# Antibody mutations against TonB

The target is protein TonB from Parvularcula, possibly a single domain of it: MISTKKSARASIPAALAAVFLGSVGSSFAMAQEPALVKAVPPEYPRAAERRDLEGEVIVSIVVGDDGSVSSATVVSATPPGIFDTAATRAVQRWKFEPGKPATLTKKIQFKLTG

Starting antibody Fv, with heavy (HC) and light (LC) chains each numbered sequentially: VH: QVQLQESGPGLVKPSETLSLTCTVSGGSISSRRKFWGWIRQPPGKGLEWIGSIYTNGSTEYNPSLKSRVTISVDTSKNQFSLKMNSMTAADTAVYYCARIKRDQEKDDSSPRHVFLDYWGQGTLVTVSS VL: QSALTQPPSVSGAPGQRVAISCTGSSANGGLSYNVHWYQQLPRTAPKLLIYGNKNRPSGVPDRFSGSQSGTSASLVITGLQPEDEADYFCQSTNFLGGYHVFGTGTKVTVL

Predicted complex (target, then binder):
Amino acid sequence: MISTKKSARASIPAALAAVFLGSVGSSFAMAQEPALVKAVPPEYPRAAERRDLEGEVIVSIVVGDDGSVSSATVVSATPPGIFDTAATRAVQRWKFEPGKPATLTKKIQFKLTG
Amino acid sequence: QVQLQESGPGLVKPSETLSLTCTVSGGSISSRRKFWGWIRQPPGKGLEWIGSIYTNGSTEYNPSLKSRVTISVDTSKNQFSLKMNSMTAADTAVYYCARIKRDQEKDDSSPRHVFLDYWGQGTLVTVSS
Amino acid sequence: QSALTQPPSVSGAPGQRVAISCTGSSANGGLSYNVHWYQQLPRTAPKLLIYGNKNRPSGVPDRFSGSQSGTSASLVITGLQPEDEADYFCQSTNFLGGYHVFGTGTKVTVL
Repeated sequence: MISTKKSARASIPAALAAVFLGSVGSSFAMAQEPALVKAVPPEYPRAAERRDLEGEVIVSIVVGDDGSVSSATVVSATPPGIFDTAATRAVQRWKFEPGKPATLTKKIQFKLTG
Repeated sequence: QVQLQESGPGLVKPSETLSLTCTVSGGSISSRRKFWGWIRQPPGKGLEWIGSIYTNGSTEYNPSLKSRVTISVDTSKNQFSLKMNSMTAADTAVYYCARIKRDQEKDDSSPRHVFLDYWGQGTLVTVSS
Repeated sequence: QSALTQPPSVSGAPGQRVAISCTGSSANGGLSYNVHWYQQLPRTAPKLLIYGNKNRPSGVPDRFSGSQSGTSASLVITGLQPEDEADYFCQSTNFLGGYHVFGTGTKVTVL
């Protein structure tokens, strides 16, 4: 009778450790957005102000390694064609935290009281 | 010269609605680039902006108060009003109305100037049973 | 806390210079660097003192001046007089959210 004994202990803790690795990776990926350091306000379009129009523009922003905006593209505008240029012109002058290049989106609101 | 005067009850019971009116004289509530605001000051404390309205009905509210505040305008009476629901003792304050001026539209190198150039005298509102 | 930070009090003798700081957190939430100042004499409503950092409305003495640098603004009173004893509030605007914020207030005492 030959009894080859495998220790059954400690094997279960190793299986528990494997379960945690997948969750941690996902959380870290979402924390990479650079901080906005300087925000230049948009110029309110004079024609829109005369018509008492308000609106919003969603802008896709490419942030370079130095924290400057390398591109600003309108994703959507409500109403279309009224606030688009004012939003992108302002965003082009924004500054972000350097060293965290990224593509992100921002909603720019145009309010007459603000 | 523009003048503003608050009117309304000085005493409000807990959970009830505050209703105040501001009467504007010496100018039109419909003036362009003029907005109409409510501000409060608890006794011995600082100033808190409640909200503002433009003559076209467009409003903006302090995010911390937005769920219980309504501001309206009556251009025929040259008046604007505040309603604040669910009053508590923490809402005891002097309530001011003010004119908000939007300035420097021609210079886009800095943010627009939005400031309060005329204030009412204020009215004390006490919340007590 | 959404208020602009001011010292609770400053004091000076008649004829002296006092300065009041007004500090915002940062521009990351859209807070404007343009600052306005209000004087509140005892038991009265606030009155506009300075707008757009440095501009005096008609009737405000030139001993009141304002300036701005970075995220901080300053109100200076030179030649301090007994009637300058009041509370002083700064105010700015969050242009992304469209709401206004006041400073915590500064009591000026004339000794």

All structures and binding effects are computed predictions, with no experimental measurements behind them.

## Candidate 1: HC R33Y

HC R33Y modifies CDR-H1, and predicted affinity rises. The arginine only grazes target E49, whereas the tyrosine lies against it and hydrogen-bonds to its backbone. The pose shifts, and HC Q104 and R112 also engage E49, so the ring may help by seating neighbouring loops. This becomes the reference.

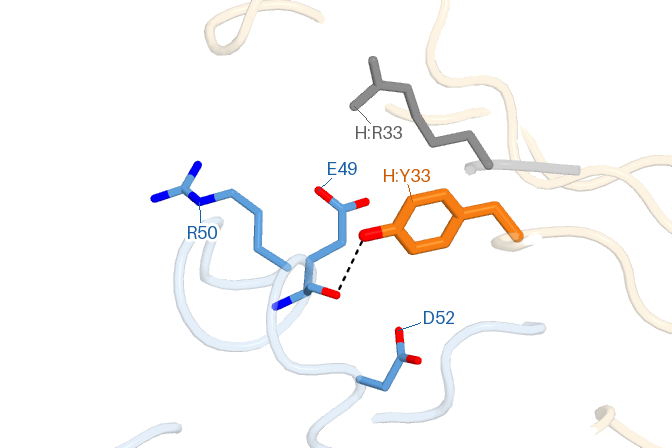
HC R33Y beside target E49, R50 and D52, with the old side chain gray, the new one orange and target residues blue. Here and below, any dashes link polar atoms that lie close in one sampled model; the discussion ignores those that don't recur across predictions.

## Candidate 2: HC Y33E, F35N, S58Y

Against the reference, HC Y33E, F35N and S58Y sharply lower predicted affinity. HC E33 loses target E49, plausibly through charge repulsion. HC N35 replaces ring packing on target L112 and T113 with backbone hydrogen bonds, while HC Y58 trades a hydrogen bond to target E54 for packing. The pose shifts, and the effects cannot be separated. The reference stays.

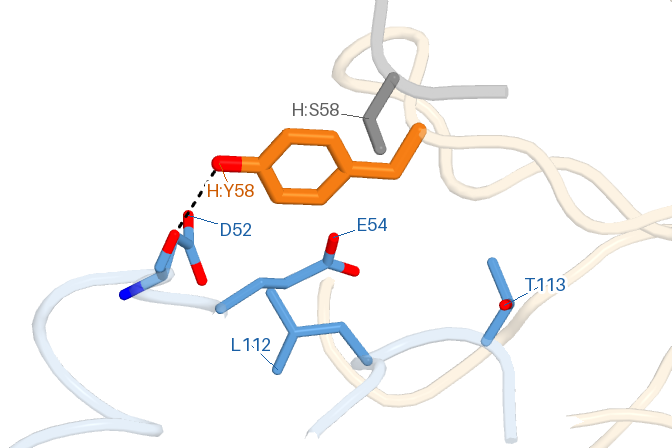
HC S58Y with target D52, E54, L112 and T113.

## Candidate 3: HC F35Y, Y54S and LC S26L

Note on HC F35Y, HC Y54S and LC S26L: predicted binding goes up. HC Y35 keeps the aromatic contact with target L112 and T113. HC S54 gives up target D52, and LC L26 has no steady partner. In CDR-H2, HC S52 and T59 gain hydrogen bonds to target T113 and K111, respectively, though other polar contacts disappear. No single mutation can be credited, and all three enter the reference.

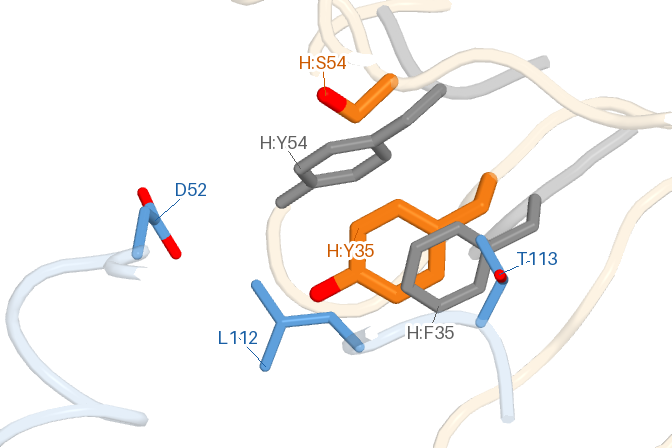
HC F35Y and Y54S with target D52, L112 and T113.

## Candidate 4: HC E105D

In a word, the prediction for HC E105D is worse. Neither acid contacts the target steadily, yet HC D108 and S110 lose backbone hydrogen bonds to target R46, and HC R32 loses its salt bridge to target D52. The shorter side chain may alter CDR-H3 indirectly. It is dropped.

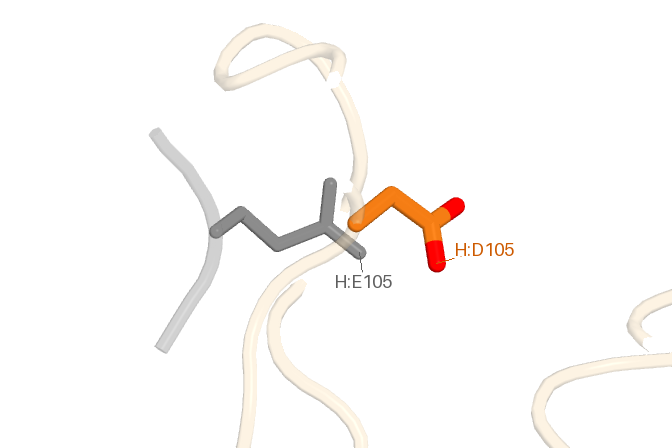
HC E105D, with the old binder laid onto the new pose and no target residue close enough to draw.

## Candidate 5: HC R112H and LC F95W

HC R112H and LC F95W modify both CDR3 loops, and predicted affinity falls steeply. Histidine escapes the like charge of target R46 but reduces the salt bridge with target E49 to a hydrogen bond. LC W95 touches the same target patch as phenylalanine: A39 to P42, plus W94. Lost charge pairing or added bulk could be responsible. Neither is kept.

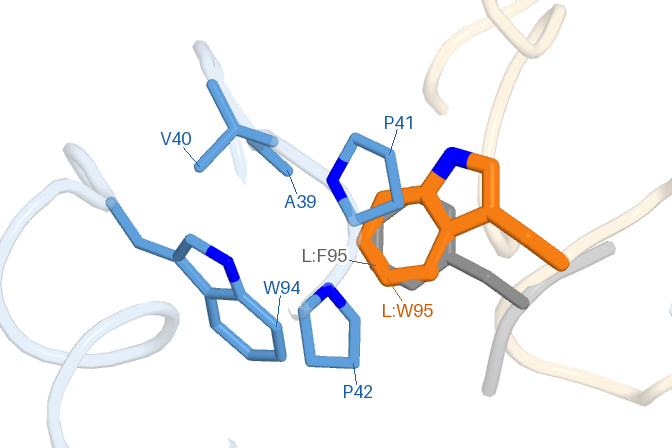
LC F95W with target A39, V40, P41, P42 and W94.

## Candidate 6: LC T93Y, G98N

Relative to the reference, LC T93Y and G98N raise predicted affinity. In CDR-L3, tyrosine retains threonine's contact with target G114. Glycine hardly reaches the strand at target Q109, but asparagine rests against that residue and hydrogen-bonds to its side chain and backbone. This amide pairing is a plausible, though not isolated, source of the gain. Both join the reference.

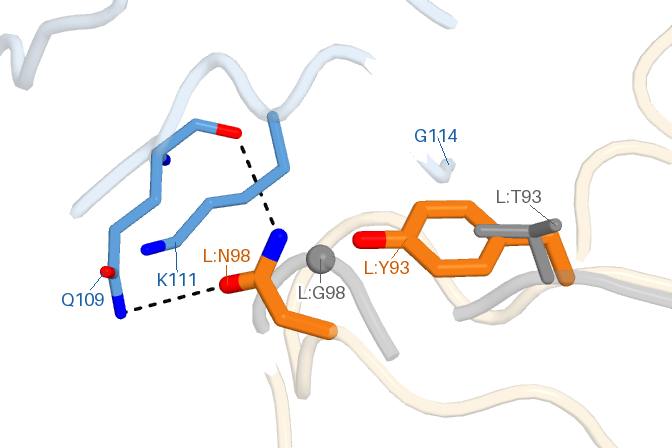
LC G98N and T93Y with target Q109, K111 and G114.

## Candidate 7: HC Y33L and LC Y93F

Note on HC Y33L and LC Y93F: predicted binding goes down. HC L33 still meets target E49, and LC F93 still meets target G114. Both lack tyrosine's hydroxyl, and hydrogen bonds elsewhere to target Q109, K111 and T113 disappear. Their own contacts do not explain the decline. The reference stands.

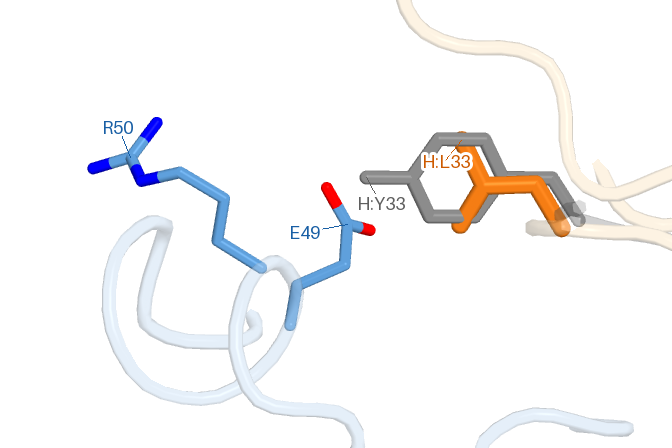
HC Y33L with target E49 and R50.

## Candidate 8: HC Y35V, S58Y, R102V

The one-word prediction for HC Y35V, S58Y and R102V is neutral. HC V35 loses target L112. HC V102 gives up arginine's salt bridge to target E49, its packing against Y44 and its hydrogen bond to L112. In the shifted pose, HC Y58 covers target E54 and L112 and bonds to the D52 backbone, perhaps compensating. The reference is unchanged.

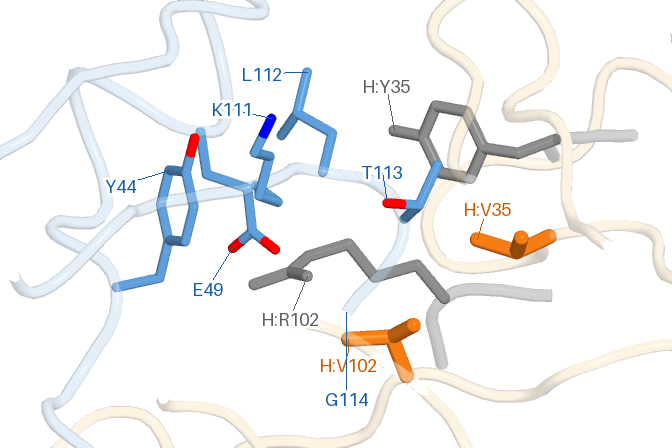
HC R102V and Y35V with target Y44, E49 and K111 to G114.

## Candidate 9: HC V114N and LC S32G, H100R

With HC V114N, LC S32G and LC H100R in place, predicted affinity falls. HC N114 exchanges valine's packing against target T113 for hydrogen bonds along the L112 to G114 backbone. LC R100 adds a bond to target G114, and LC G32 loses a faint touch on target P41. The new bonds may not repay the cost of burying polar groups, and HC R112 also loses its salt bridge to target E49. None is kept.

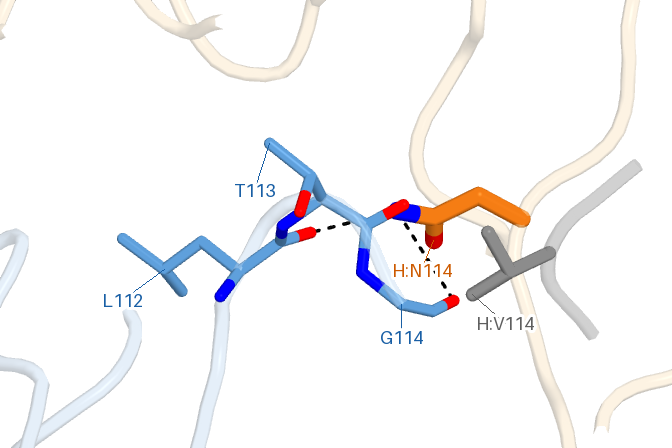
HC V114N with target L112, T113 and G114.

## Candidate 10: HC Y33F and LC L96F

Compared with the reference, HC Y33F and LC L96F lower predicted affinity. HC F33 stays against target E49, while LC F96 extends leucine's contact with target W94 to L36 and A39. However, HC S52 parts from target T113 and HC R102 from target Y44. The pair is dropped.

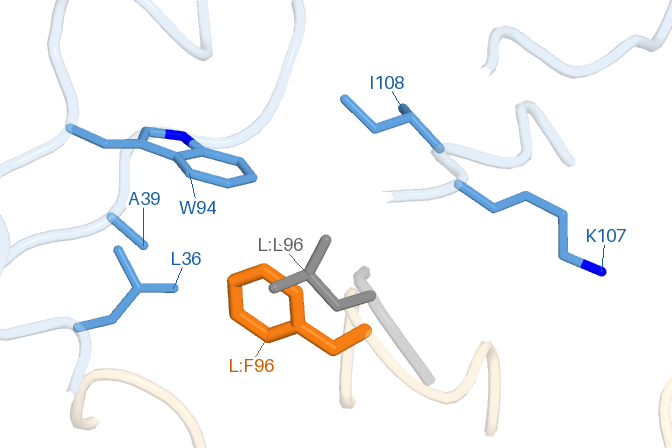
LC L96F with target L36, A39, W94, K107 and I108.

## Candidate 11: LC L96F

Note on LC L96F alone: predicted binding goes down. The ring again reaches target L36 and A39, but HC Y33 leaves target E49 and HC S52 leaves target T113. Extra bulk here may unsettle the heavy chain's fit. The decline needs no help from HC Y33F, whose own effect remains unclear. Leucine stays.

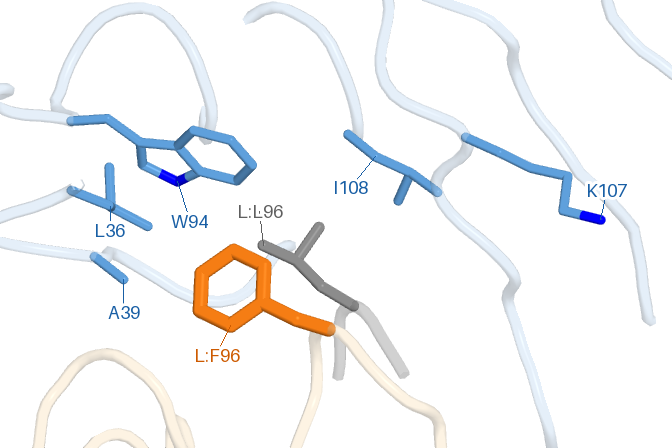
LC L96F alone, with target L36, A39, W94, K107 and I108.

## Candidate 12: HC S58Y

Summed up in a word, HC S58Y is predicted to be neutral. Serine hydrogen-bonds to target E54, whereas tyrosine lies along L53 and E54 and bonds to the E54 backbone. HC Y35 and N56 also gain bonds to target D52, without net benefit. The position seems to tolerate either size, and serine is retained.

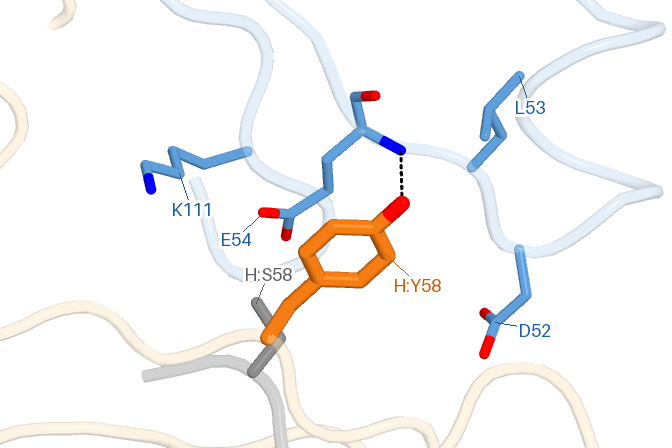
HC S58Y with target D52, L53, E54 and K111.

## Candidate 13: HC Y35H and LC F95I

HC Y35H and LC F95I each replace an aromatic residue, and predicted affinity plunges. HC H35 preserves contact with target L112 and T113. LC I95 keeps target A39 and P41 but loses V40, P42 and W94. A branched side chain probably covers this proline-rich patch less well than a flat ring, although histidine may share the blame. The reference holds.

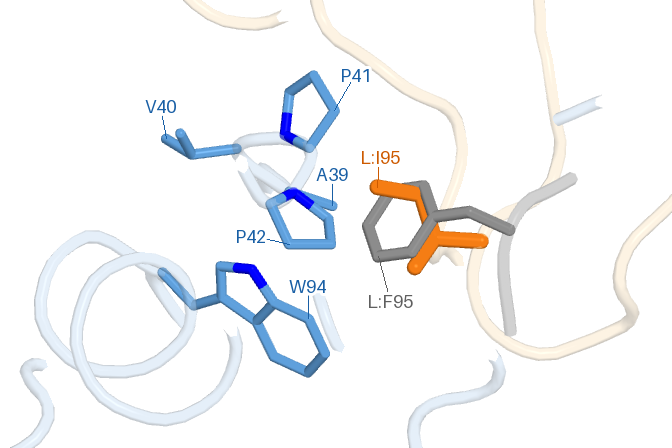
LC F95I with target A39, V40, P41, P42 and W94.

## Candidate 14: HC E60N, V114I

With the reference as baseline, HC E60N and V114I lower predicted affinity. HC N60 still touches target K111, but lacks glutamate's complementary charge and its hydrogen bond to target T113. HC I114 keeps target G114 while losing T113. Both loosen contact with that threonine, a plausible cause, and neither is kept.

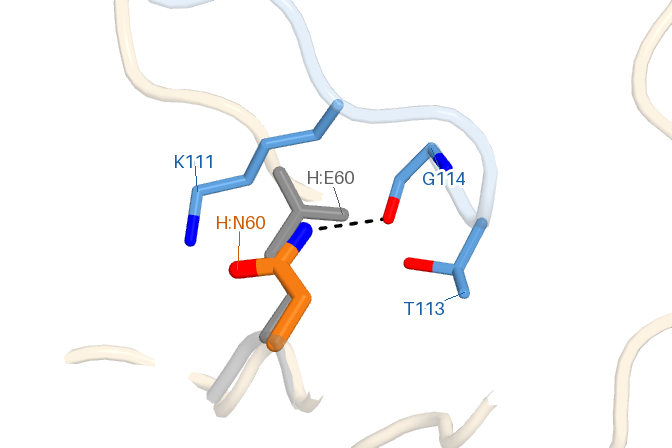
HC E60N with target K111, T113 and G114.

## Candidate 15: LC F95W

Note on LC F95W alone: predicted binding goes down. Tryptophan touches the same target residues as phenylalanine, but HC Y33 loses target E49, and hydrogen bonds to target Q109 and K111 disappear. The larger ring may disturb the surrounding fit. Phenylalanine stays.

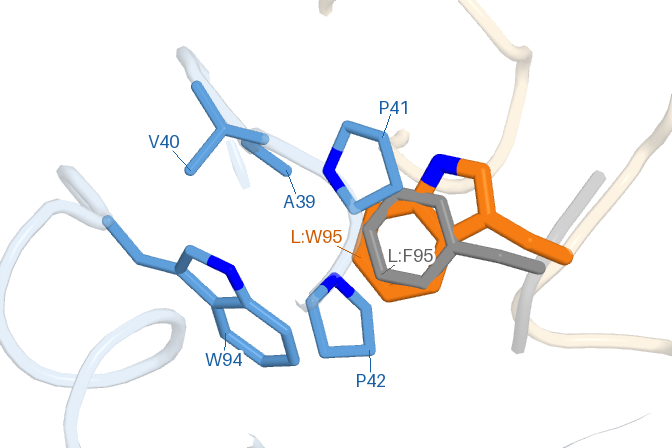
LC F95W alone, with target A39, V40, P41, P42 and W94.

## Candidate 16: HC S52T and LC S32I, F95R

In brief, HC S52T, LC S32I and LC F95R are predicted to be far worse. HC T52 keeps target T113, and LC I32 loses serine's glancing contact with target P41. LC R95 retains only P41 of the patch phenylalanine covers, and the pose shifts. A charged, flexible side chain probably suits this nonpolar surface poorly. The reference stays.

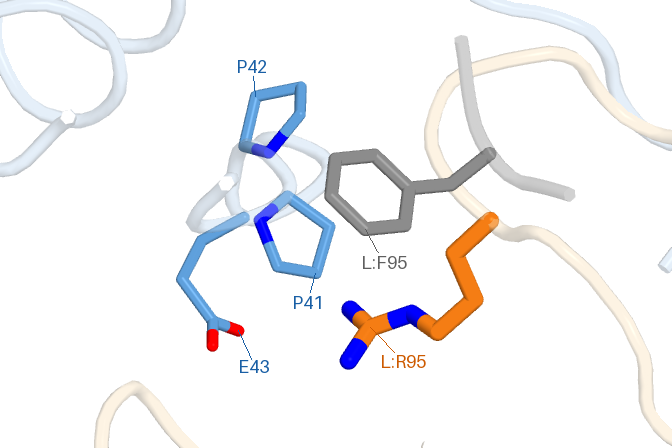
LC F95R with target P41, P42 and E43, the old binder laid onto the new pose.

## Candidate 17: LC Y93Q, F95Y, N98Y

LC Y93Q, F95Y and N98Y remodel CDR-L3, and predicted affinity drops sharply. LC Q93 only brushes target G114, and LC Y95 loses target P42 and W94, perhaps because its hydroxyl fits poorly. LC Y98 reaches target K111 and keeps the bond to the Q109 backbone, but loses the one to its side chain. Any of these could contribute, and none is kept.

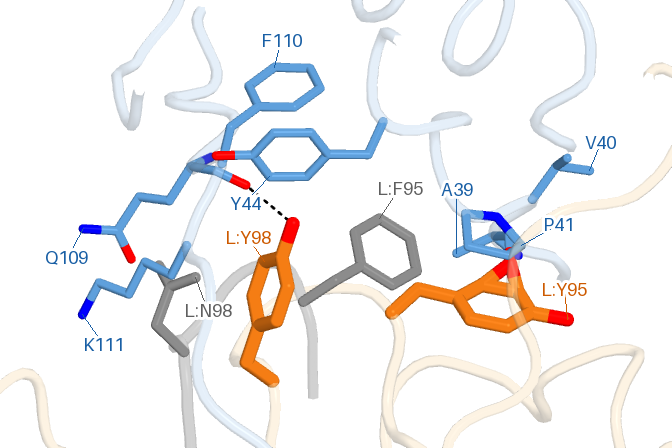
LC F95Y and N98Y with target A39, V40, P41, Y44, Q109, F110 and K111.

## What this target wants from a binder

Candidate 6 is the best overall, predicted to bind far better than the start, with a confidently modelled interface. It carries HC R33Y, F35Y and Y54S with LC S26L, T93Y and G98N.

Final sequence: VH: QVQLQESGPGLVKPSETLSLTCTVSGGSISSRYKYWGWIRQPPGKGLEWIGSISTNGSTEYNPSLKSRVTISVDTSKNQFSLKMNSMTAADTAVYYCARIKRDQEKDDSSPRHVFLDYWGQGTLVTVSS VL: QSALTQPPSVSGAPGQRVAISCTGSLANGGLSYNVHWYQQLPRTAPKLLIYGNKNRPSGVPDRFSGSQSGTSASLVITGLQPEDEADYFCQSYNFLGNYHVFGTGTKVTVL

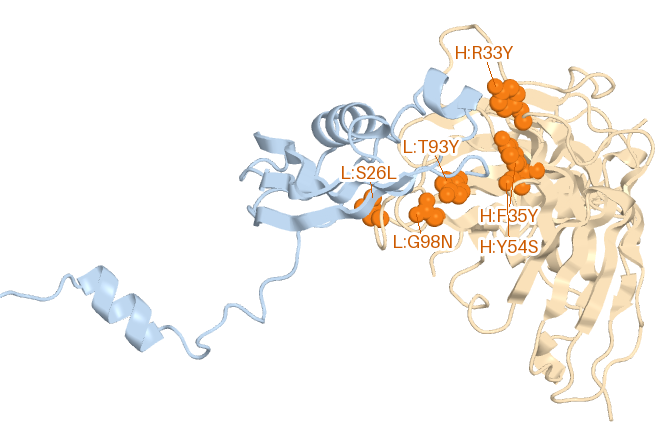
The final complex, with the target pale blue, the binder pale orange and side chains that differ from the start as orange spheres.

The predictions favor phenylalanine at LC 95, covering target A39 to P42 and W94, with leucine beside it at LC 96. Every candidate replacing either residue fares worse.

Along target Q109 to G114, they favor a mix of packing and hydrogen bonds: an amide at LC 98, tyrosines at HC 35 and LC 93, glutamate at HC 60 and a compact valine at HC 114. Much of this evidence comes from combined mutations.

Around target E49 and D52, they favor tyrosine at HC 33 with arginines at HC 32, 102 and 112, although HC R102 can be lost without net cost alongside other mutations. HC 58 accepts serine or tyrosine.

The predictions argue against extra bulk at LC 95 or 96, and probably against a charge on the nonpolar patch or an acid facing target E49. Added contacts do not guarantee better modelled binding, and even a residue off the interface, such as HC E105, can matter.